Side-chain replacements in a minibinder against a HicA family toxin

The target was a type II toxin-antitoxin system HicA family toxin from Cyanophyceae, possibly one domain of it: MPKKIRELKAILLKAGFICEPGKGSHTKWSHPLLLGKLTLSGQDGADAKPYQEKDVTMALKTLVKRKSEEGIE

The starting design was a 90-residue minibinder: QLLAPMTAASVARAVRAARRSGSPRVRRLARLMDRFGRQYAKQKARAKSSEDREAFRIYKDGFSDTYRRVFRRMVRLLEEERRERRRGRQ

Predicted complex (target, then binder):
């Protein structure tokens, strides 16, 4: 069962991403250790699409890798 | 020690010292600390509605863990640099 958009947002917040509002239902997500930004679209109650779940998962994996490269446990 | 409890003053002192490091890695970690601080301030300033304050609380928990780890790494590398300078002057 797909996650809700609000669940993806909570995951990003818990990982220390900062949210910036964008156009319409879009939000932009950044983290000081990451160069790129992640965009999420959709209302909080909507189901996430597979690519959105994958984007969040990949961002978290990249964050783990960056922490390891910096020697941060 | 630079690993004493993190206060605004102690963090600022350590970051200033790290900015003057000859090590590119230590200087990069100092810049990360500055970036964390700016993003924290921005997110805190946005926390006006009850929804925004809840989001800020969740963010603060994740931010605090990573922020502390970056700070501790920066300080440890700076202390290692200082120890190596003492050995190199022998």
């Amino acid at each position: 069962m797909p996650k809700k958009i609000r669940e993806l947002k909570a995951i990003l917040l818990k990982a220390g991403f900062i949210c910036e509002p964008g156009k319409g239902s879009h939000t932009k997500w950044s983290h000081p250790l990451l160069l790129g930004k992640l965009t999420l679209s959709g209302q909080d109650g909507a189901d996430a699409k597979p690519y959105q779940e994958k984007d969040v998962t990949m961002a978290l994996k990249t964050l783990v890798k960056r922490k390891s490269e910096e020697g941060i446990e | 020690q630079l690993l004493a409890p993190m206060t605004a003053a102690s963090v600022a002192r350590a970051v200033r010292a790290a900015r003057r490091s000859g090590s590119p890695r230590v200087r990069r970690l100092a810049r990360l600390m500055d970036r964390f601080g700016r993003q924290y301030a921005k997110q805190k300033a946005r926390a006006k509605s009850s929804e925004d304050r809840e989001a800020f609380r969740i963010y603060k928990d994740g931010f605090s863990d990573t922020y502390r780890r970056v700070f501790r790494r920066m300080v440890r590398l700076l202390e290692e640099e200082r120890r190596e300078r003492r050995r190199g002057r022998q």

The site on the toxin took in a helix bearing Leu13 and Lys14, the stretch from Gly16 to Glu20, the loop around Pro32, and the tail end from Lys67 to Glu73. The binder met it with its second and third helices. Every structure and every verdict on binding here came from prediction, with nothing measured.

The first round changed arginine 46 to glutamine and tyrosine 59 to arginine, and predicted binding was reduced. In the starting binder, Arg46 had hydrogen-bonded to the backbone of the target's Cys19 and rested against Glu20, while Tyr59 lay on Gly16 and Phe17. The variant could not be placed reliably, and either replacement may have been responsible.

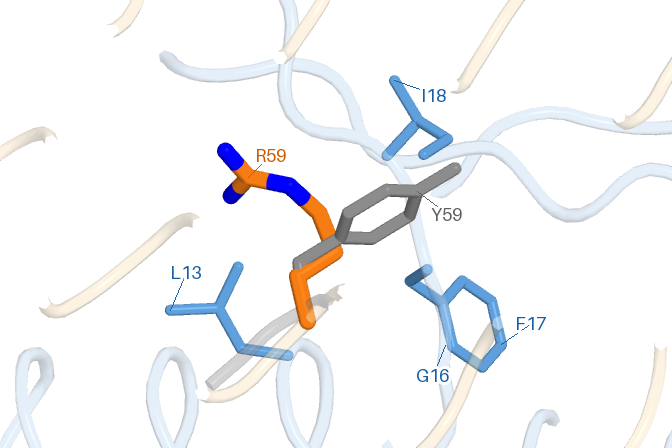
Tyrosine 59 to arginine near the target's Gly16 and Phe17, with the old side chain gray, the new one orange and target residues blue. The close-ups each come from a single predicted structure, whose polar contacts are dashed; the description keeps to bonds found in a majority of the models.

Next came alanine 55 to valine with arginine 69 to histidine, a pair that scored below the starting design. Val55 made firmer contact with the target's Leu13. The shorter His69 still reached the target's Glu73 but lost its backbone hydrogen bond and the contact with Ile72, which may have outweighed that gain.

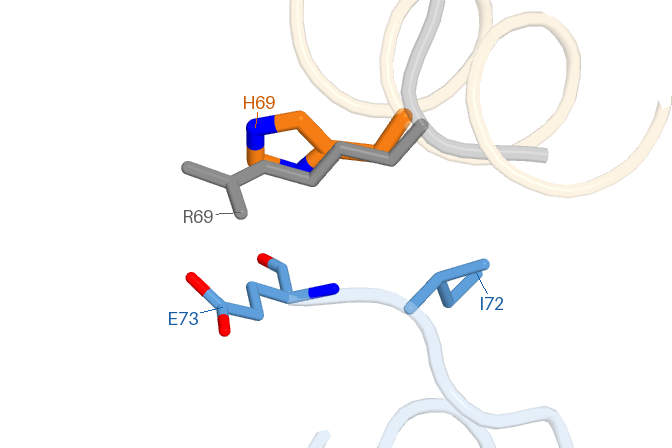
Arginine 69 to histidine, with the target's Ile72 and Glu73.

Round three combined leucine 32 to isoleucine, arginine 69 to glutamine and valine 70 to threonine. Predicted binding improved, and all three entered the working design. Ile32 kept the target's Leu33 and traded Pro32 for Glu70, Thr70 stayed on Ile72, and Gln69 only grazed the tail. Farther along, the binder's Gln43 gained a hydrogen bond to the target's Cys19 backbone. No single replacement could be credited, but Arg69 was evidently dispensable in this setting.

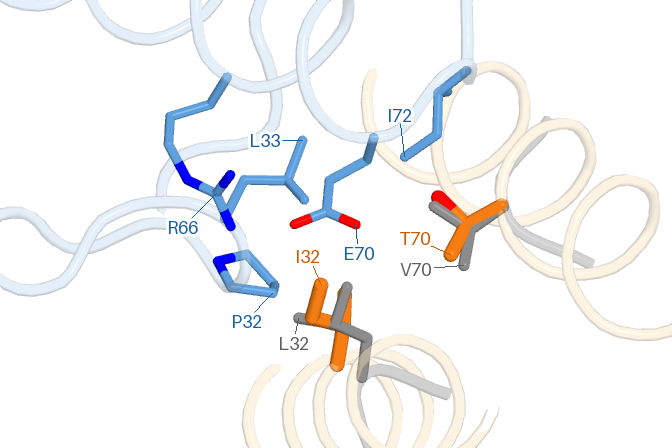
Leucine 32 to isoleucine and valine 70 to threonine, near the target's Pro32, Leu33, Glu70 and Ile72.

Isoleucine 58 to leucine and threonine 66 to aspartate then came out ahead in the prediction, and both were kept. Leu58 added the target's Ala10 to existing contacts with Leu13 and Lys14. Where threonine had hydrogen-bonded to the target's Lys67, Asp66 formed a salt bridge and also hydrogen-bonded to His31. A carboxylate suits such neighbors, although the wider hydrophobic contact may have helped too.

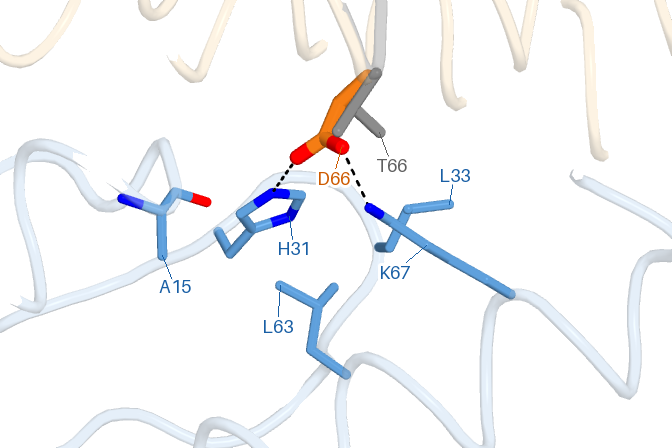
Threonine 66 to aspartate, with the target's His31 and Lys67.

With arginine 25 to tyrosine and leucine 29 to isoleucine, the design fell far behind in the prediction. Arg25 had by then only brushed the target's Glu70, and Tyr25 found no lasting partner. Ile29 drew back from Glu70, which leucine had leaned on. These small losses hardly explained so large a drop.

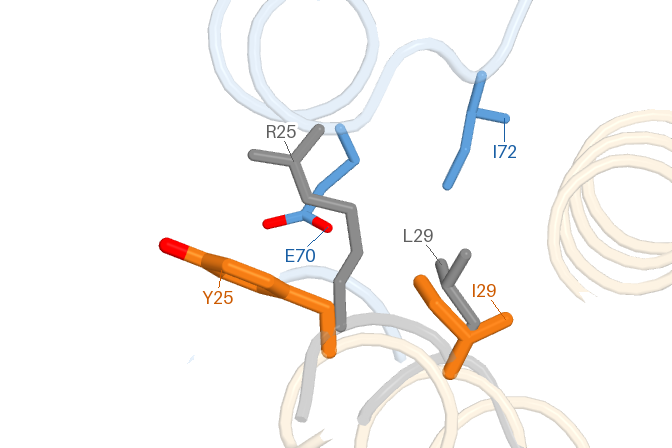
Arginine 25 to tyrosine and leucine 29 to isoleucine, with the target's Glu70 and Ile72.

Round six changed only tyrosine 59 to leucine, which was expected to reduce affinity sharply. Leucine kept the target's Gly16 but exchanged Phe17 for Ile18, and the binder's neighboring Leu58 came off Leu13. A flat ring can lie close against the exposed backbone at a glycine, and a branched side chain probably could not copy that fit.

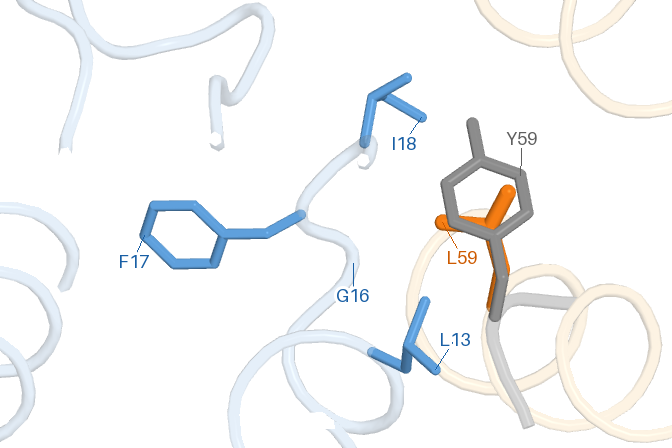
Tyrosine 59 to leucine, with the target's Leu13, Gly16, Phe17 and Ile18.

The calculation strongly disfavored leucine 29 to asparagine. Asn29 scarcely reached the target's Glu70, while the binder's Phe36 lost the target's His31 and its Thr70 lost Ile72. Such scattered effects suggested that the leucine helped hold the binder's helices in position, something a small polar residue with weaker helix preference would do poorly.

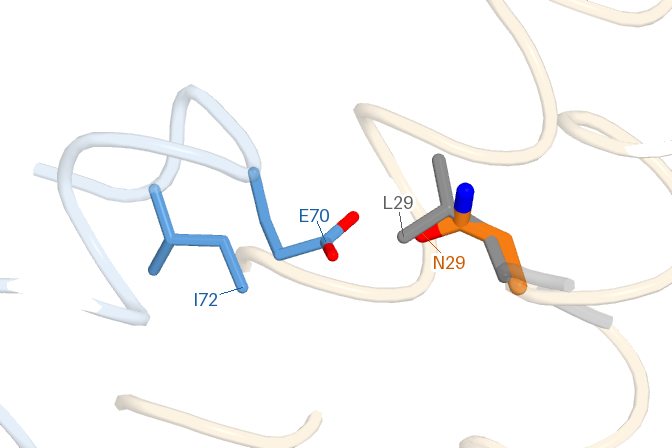
Leucine 29 to asparagine, with the target's Glu70 and Ile72.

Threonine 70 to leucine left predicted binding essentially unchanged and was not kept. Both side chains rested on the target's Ile72. Gains and losses elsewhere may have offset each other, as the binder's Phe36 reached the target's Leu33 while Asp66 lost its hydrogen bond to His31.

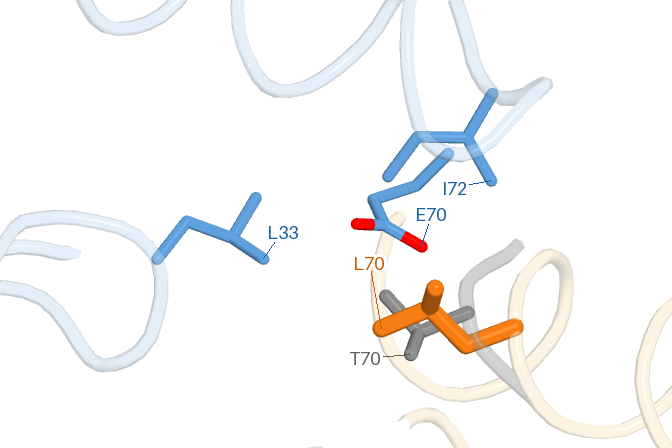
Threonine 70 to leucine, with the target's Leu33, Glu70 and Ile72.

Round nine paired arginine 35 to tyrosine with arginine 46 to glutamate and scored far below the working design. The arginines had hydrogen-bonded to the target's backbone at Pro32 and Cys19, respectively, and the variant had no dependable docking position. Glutamate cannot donate such a bond and might have been repelled by the target's Glu20, though the two replacements were not tested separately.

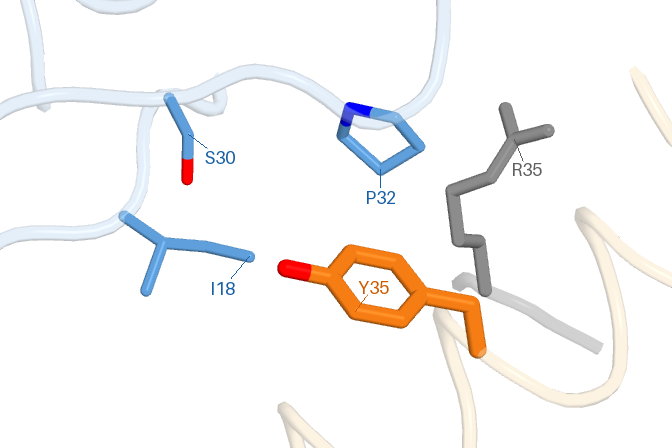
Arginine 35 to tyrosine, with the target's Ile18, Ser30 and Pro32.

Glutamine 39 to tryptophan, alanine 55 to tryptophan and tyrosine 59 to leucine together reduced predicted binding greatly. Trp39 added the target's Ser30 and His31 to Ile18 and Pro32, and Trp55 lay against Lys9 and Leu13. Leu59, however, left both Gly16 and Phe17 for Ile18. That replacement had been very costly alone, so the tryptophans could not be judged, except that their added contacts did not rescue it.

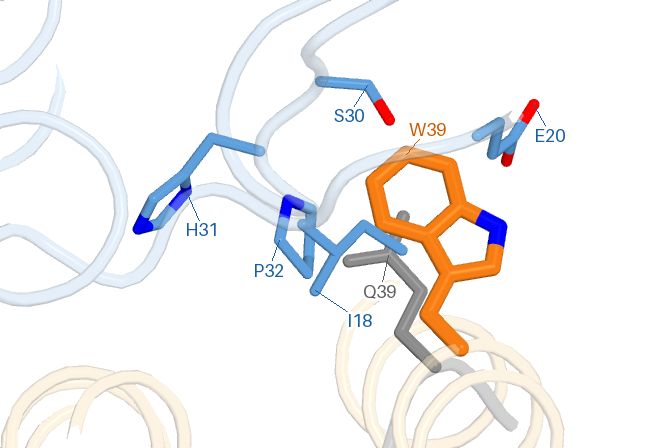
Glutamine 39 to tryptophan, with the target's Ile18, Ser30, His31 and Pro32.

Tried by itself, glutamine 39 to leucine came out behind in the prediction. Leucine touched the same target residues, Ile18 and Pro32, so the contacts offered no explanation. Possibly the polar amide was better suited to a spot near the target's Ser30.

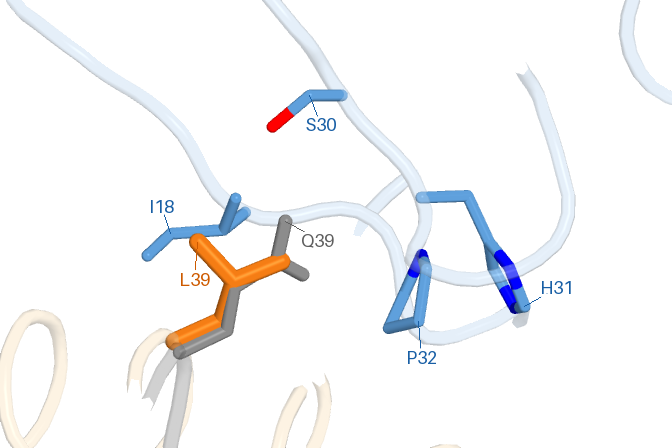
Glutamine 39 to leucine, with the target's Ile18, Ser30 and Pro32.

Round twelve brought arginine 35 to tryptophan, phenylalanine 36 to leucine and glutamine 69 to serine. The set scored level with the working design and was left aside. Trp35 and Leu36 both stayed on the target's Pro32, though the first lost the backbone hydrogen bond and the second lost His31. Ser69 made only slight contact with Ile72 and Glu73. Covering the proline may have mattered more than which side chains did it.

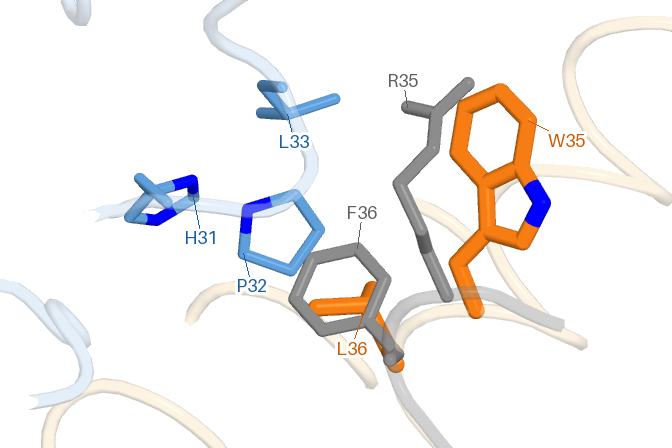
Arginine 35 to tryptophan and phenylalanine 36 to leucine, with the target's His31, Pro32 and Leu33.

Glutamine 43 to methionine was expected to enhance affinity greatly, and it joined the working design. Both residues lay against the target's Ile18, but methionine offered a flexible, nonpolar surface of similar length. It probably covered the isoleucine without the cost of stripping water from an amide. Elsewhere, the binder's Phe36 gained the target's Leu33, and Leu29 eased off Glu70.

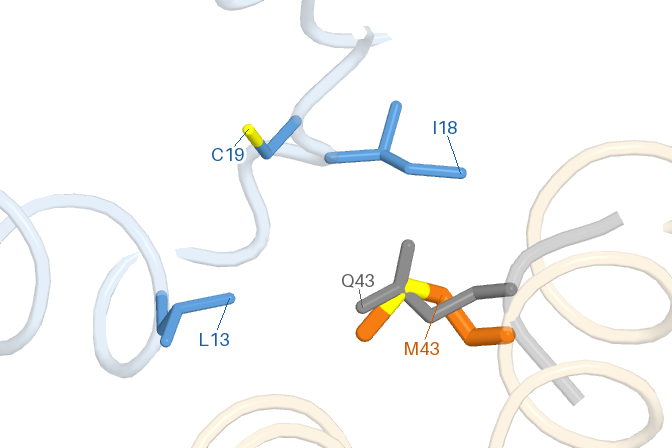
Glutamine 43 to methionine, with the target's Leu13, Ile18 and Cys19.

Arginine 35 to lysine made no real difference to predicted binding, and arginine stayed. Lysine kept contact with the target's Pro32 but gave up hydrogen bonds to the backbone of Pro32 and Leu34. As with the tryptophan earlier, those bonds appeared expendable, which cast more suspicion on Glu46 in round nine.

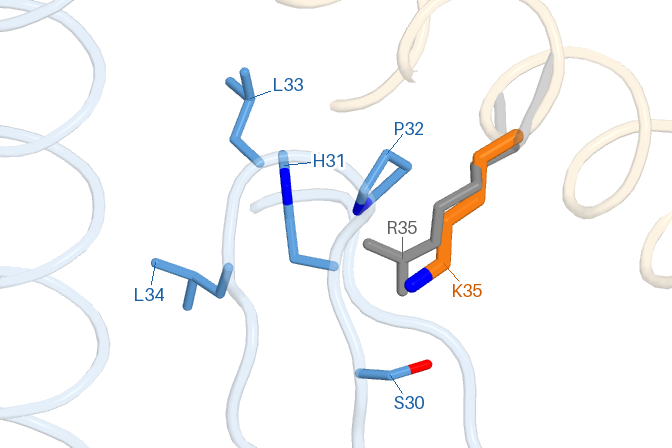
Arginine 35 to lysine, with the target's Pro32, Leu33 and Leu34.

Round fifteen, leucine 29 to alanine with isoleucine 32 to glutamate, was heavily disfavored by the calculation. Leu29 had been only just within reach of the target's Glu70, while Ile32 had covered Pro32 and Leu33. No trustworthy complex emerged. Putting a charge against that nonpolar patch and removing the leucine's bulk were both plausible causes.

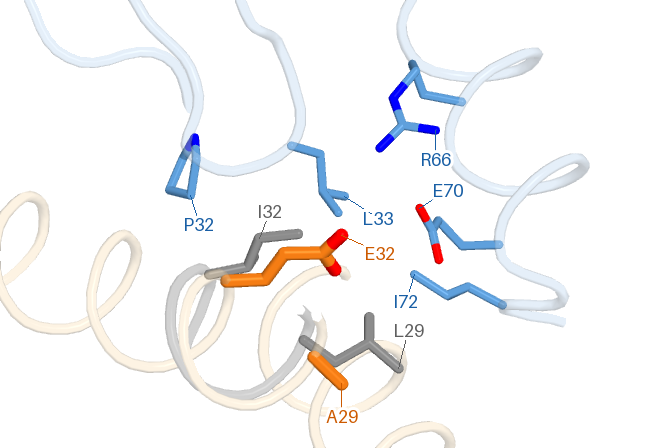
Isoleucine 32 to glutamate and leucine 29 to alanine near the target's Pro32, Leu33 and Glu70, with the variant laid onto the earlier design's pose.

Predicted binding dropped steeply with phenylalanine 36 to glutamate, glutamine 39 to arginine and leucine 58 to methionine. Phe36 had covered the target's His31 to Leu33, and Gln39 had by now been hydrogen-bonding to Ser30. The binder docked differently, with Glu36 and Arg39 bonding to the backbone of the target's Leu35 and Met58 moving to His26 and Thr39. The new charges may have made the original face unsuitable.

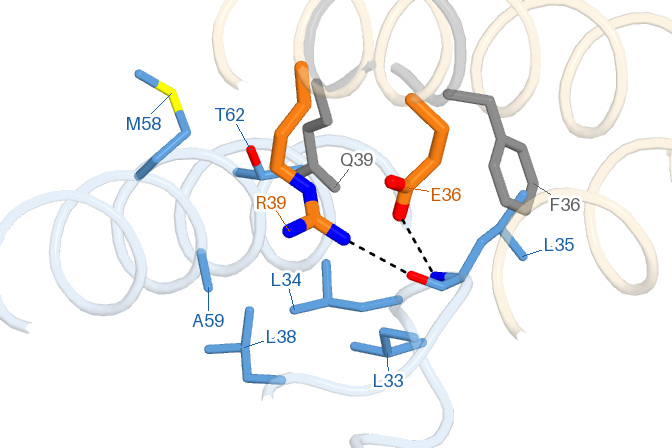
Glutamine 39 to arginine and phenylalanine 36 to glutamate near the target's Leu33, Leu34 and Leu35, with the old binder laid onto the new pose.

Leucine 29 to phenylalanine and arginine 73 to asparagine scored below the working design. Phe29 pressed more firmly on the target's Glu70. Asn73 hydrogen-bonded to the backbone of Glu70 and Gly71 but no longer lay along Gly71 and Ile72, and the binder's Thr70 also lost Ile72. Thinner coverage of the tail may have outweighed the new contacts.

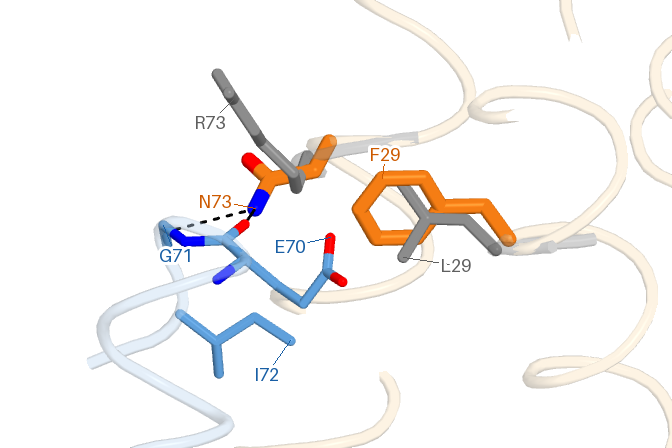
Arginine 73 to asparagine and leucine 29 to phenylalanine, with the target's Glu70, Gly71 and Ile72.

In round eighteen, arginine 86 to glycine left predicted binding about where it was and was not adopted. Neither residue, near the end of the binder's third helix, held any persistent contact with the toxin.

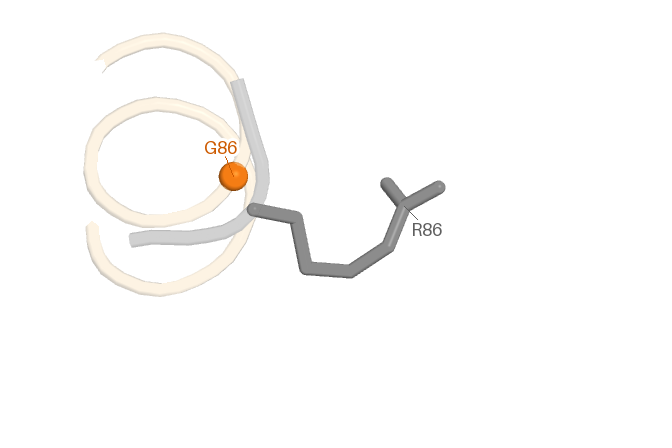
Arginine 86 to glycine, with no target residue close enough to be drawn.

Leucine 58 to alanine reduced predicted binding. The methyl group lost the target's Ala10 and barely reached Leu13 and Lys14, suggesting that this helix needed a longer nonpolar side chain against it.

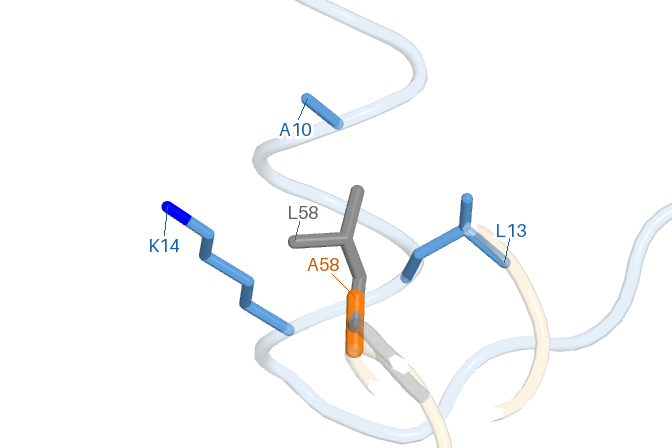
Leucine 58 to alanine, with the target's Ala10, Leu13 and Lys14.

The best design overall was therefore the one from round thirteen, carrying Ile32, Met43, Leu58, Asp66, Gln69 and Thr70. It came out far ahead of the start in the prediction, with a confidently modelled interface.

Its sequence was: QLLAPMTAASVARAVRAARRSGSPRVRRLARIMDRFGRQYAKMKARAKSSEDREAFRLYKDGFSDDYRQTFRRMVRLLEEERRERRRGRQ

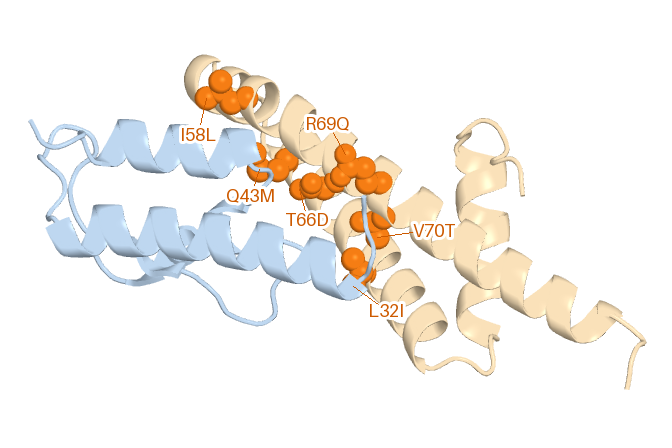
The whole final complex, with the target pale blue, the binder pale orange and the side chains that differ from the start as orange spheres.

For this target, the predictions favored a largely nonpolar contact surface with well-placed polar groups. The clearest preferences in the binder were methionine at 43 on the target's Ile18, tyrosine at 59 over Gly16 and Phe17, a sizeable nonpolar residue at 58 against Leu13, and glutamine over leucine at 39. Leucine was also preferred at 29, perhaps for supporting the binder's shape. Evidence from combined replacements pointed to nonpolar residues at 32 and 36 on the target's Pro32 loop, aspartate at 66 beside Lys67 and His31, and arginines at 46 and 73 reaching the target's backbone.

The calculation tolerated some variety at binder positions 35, 69, 70 and 86. It disfavored giving up the ring at 59, shrinking 58, making 29 polar, and combinations that put glutamate at 32, 36 or 46. Extra contacts alone did not reliably improve predicted binding.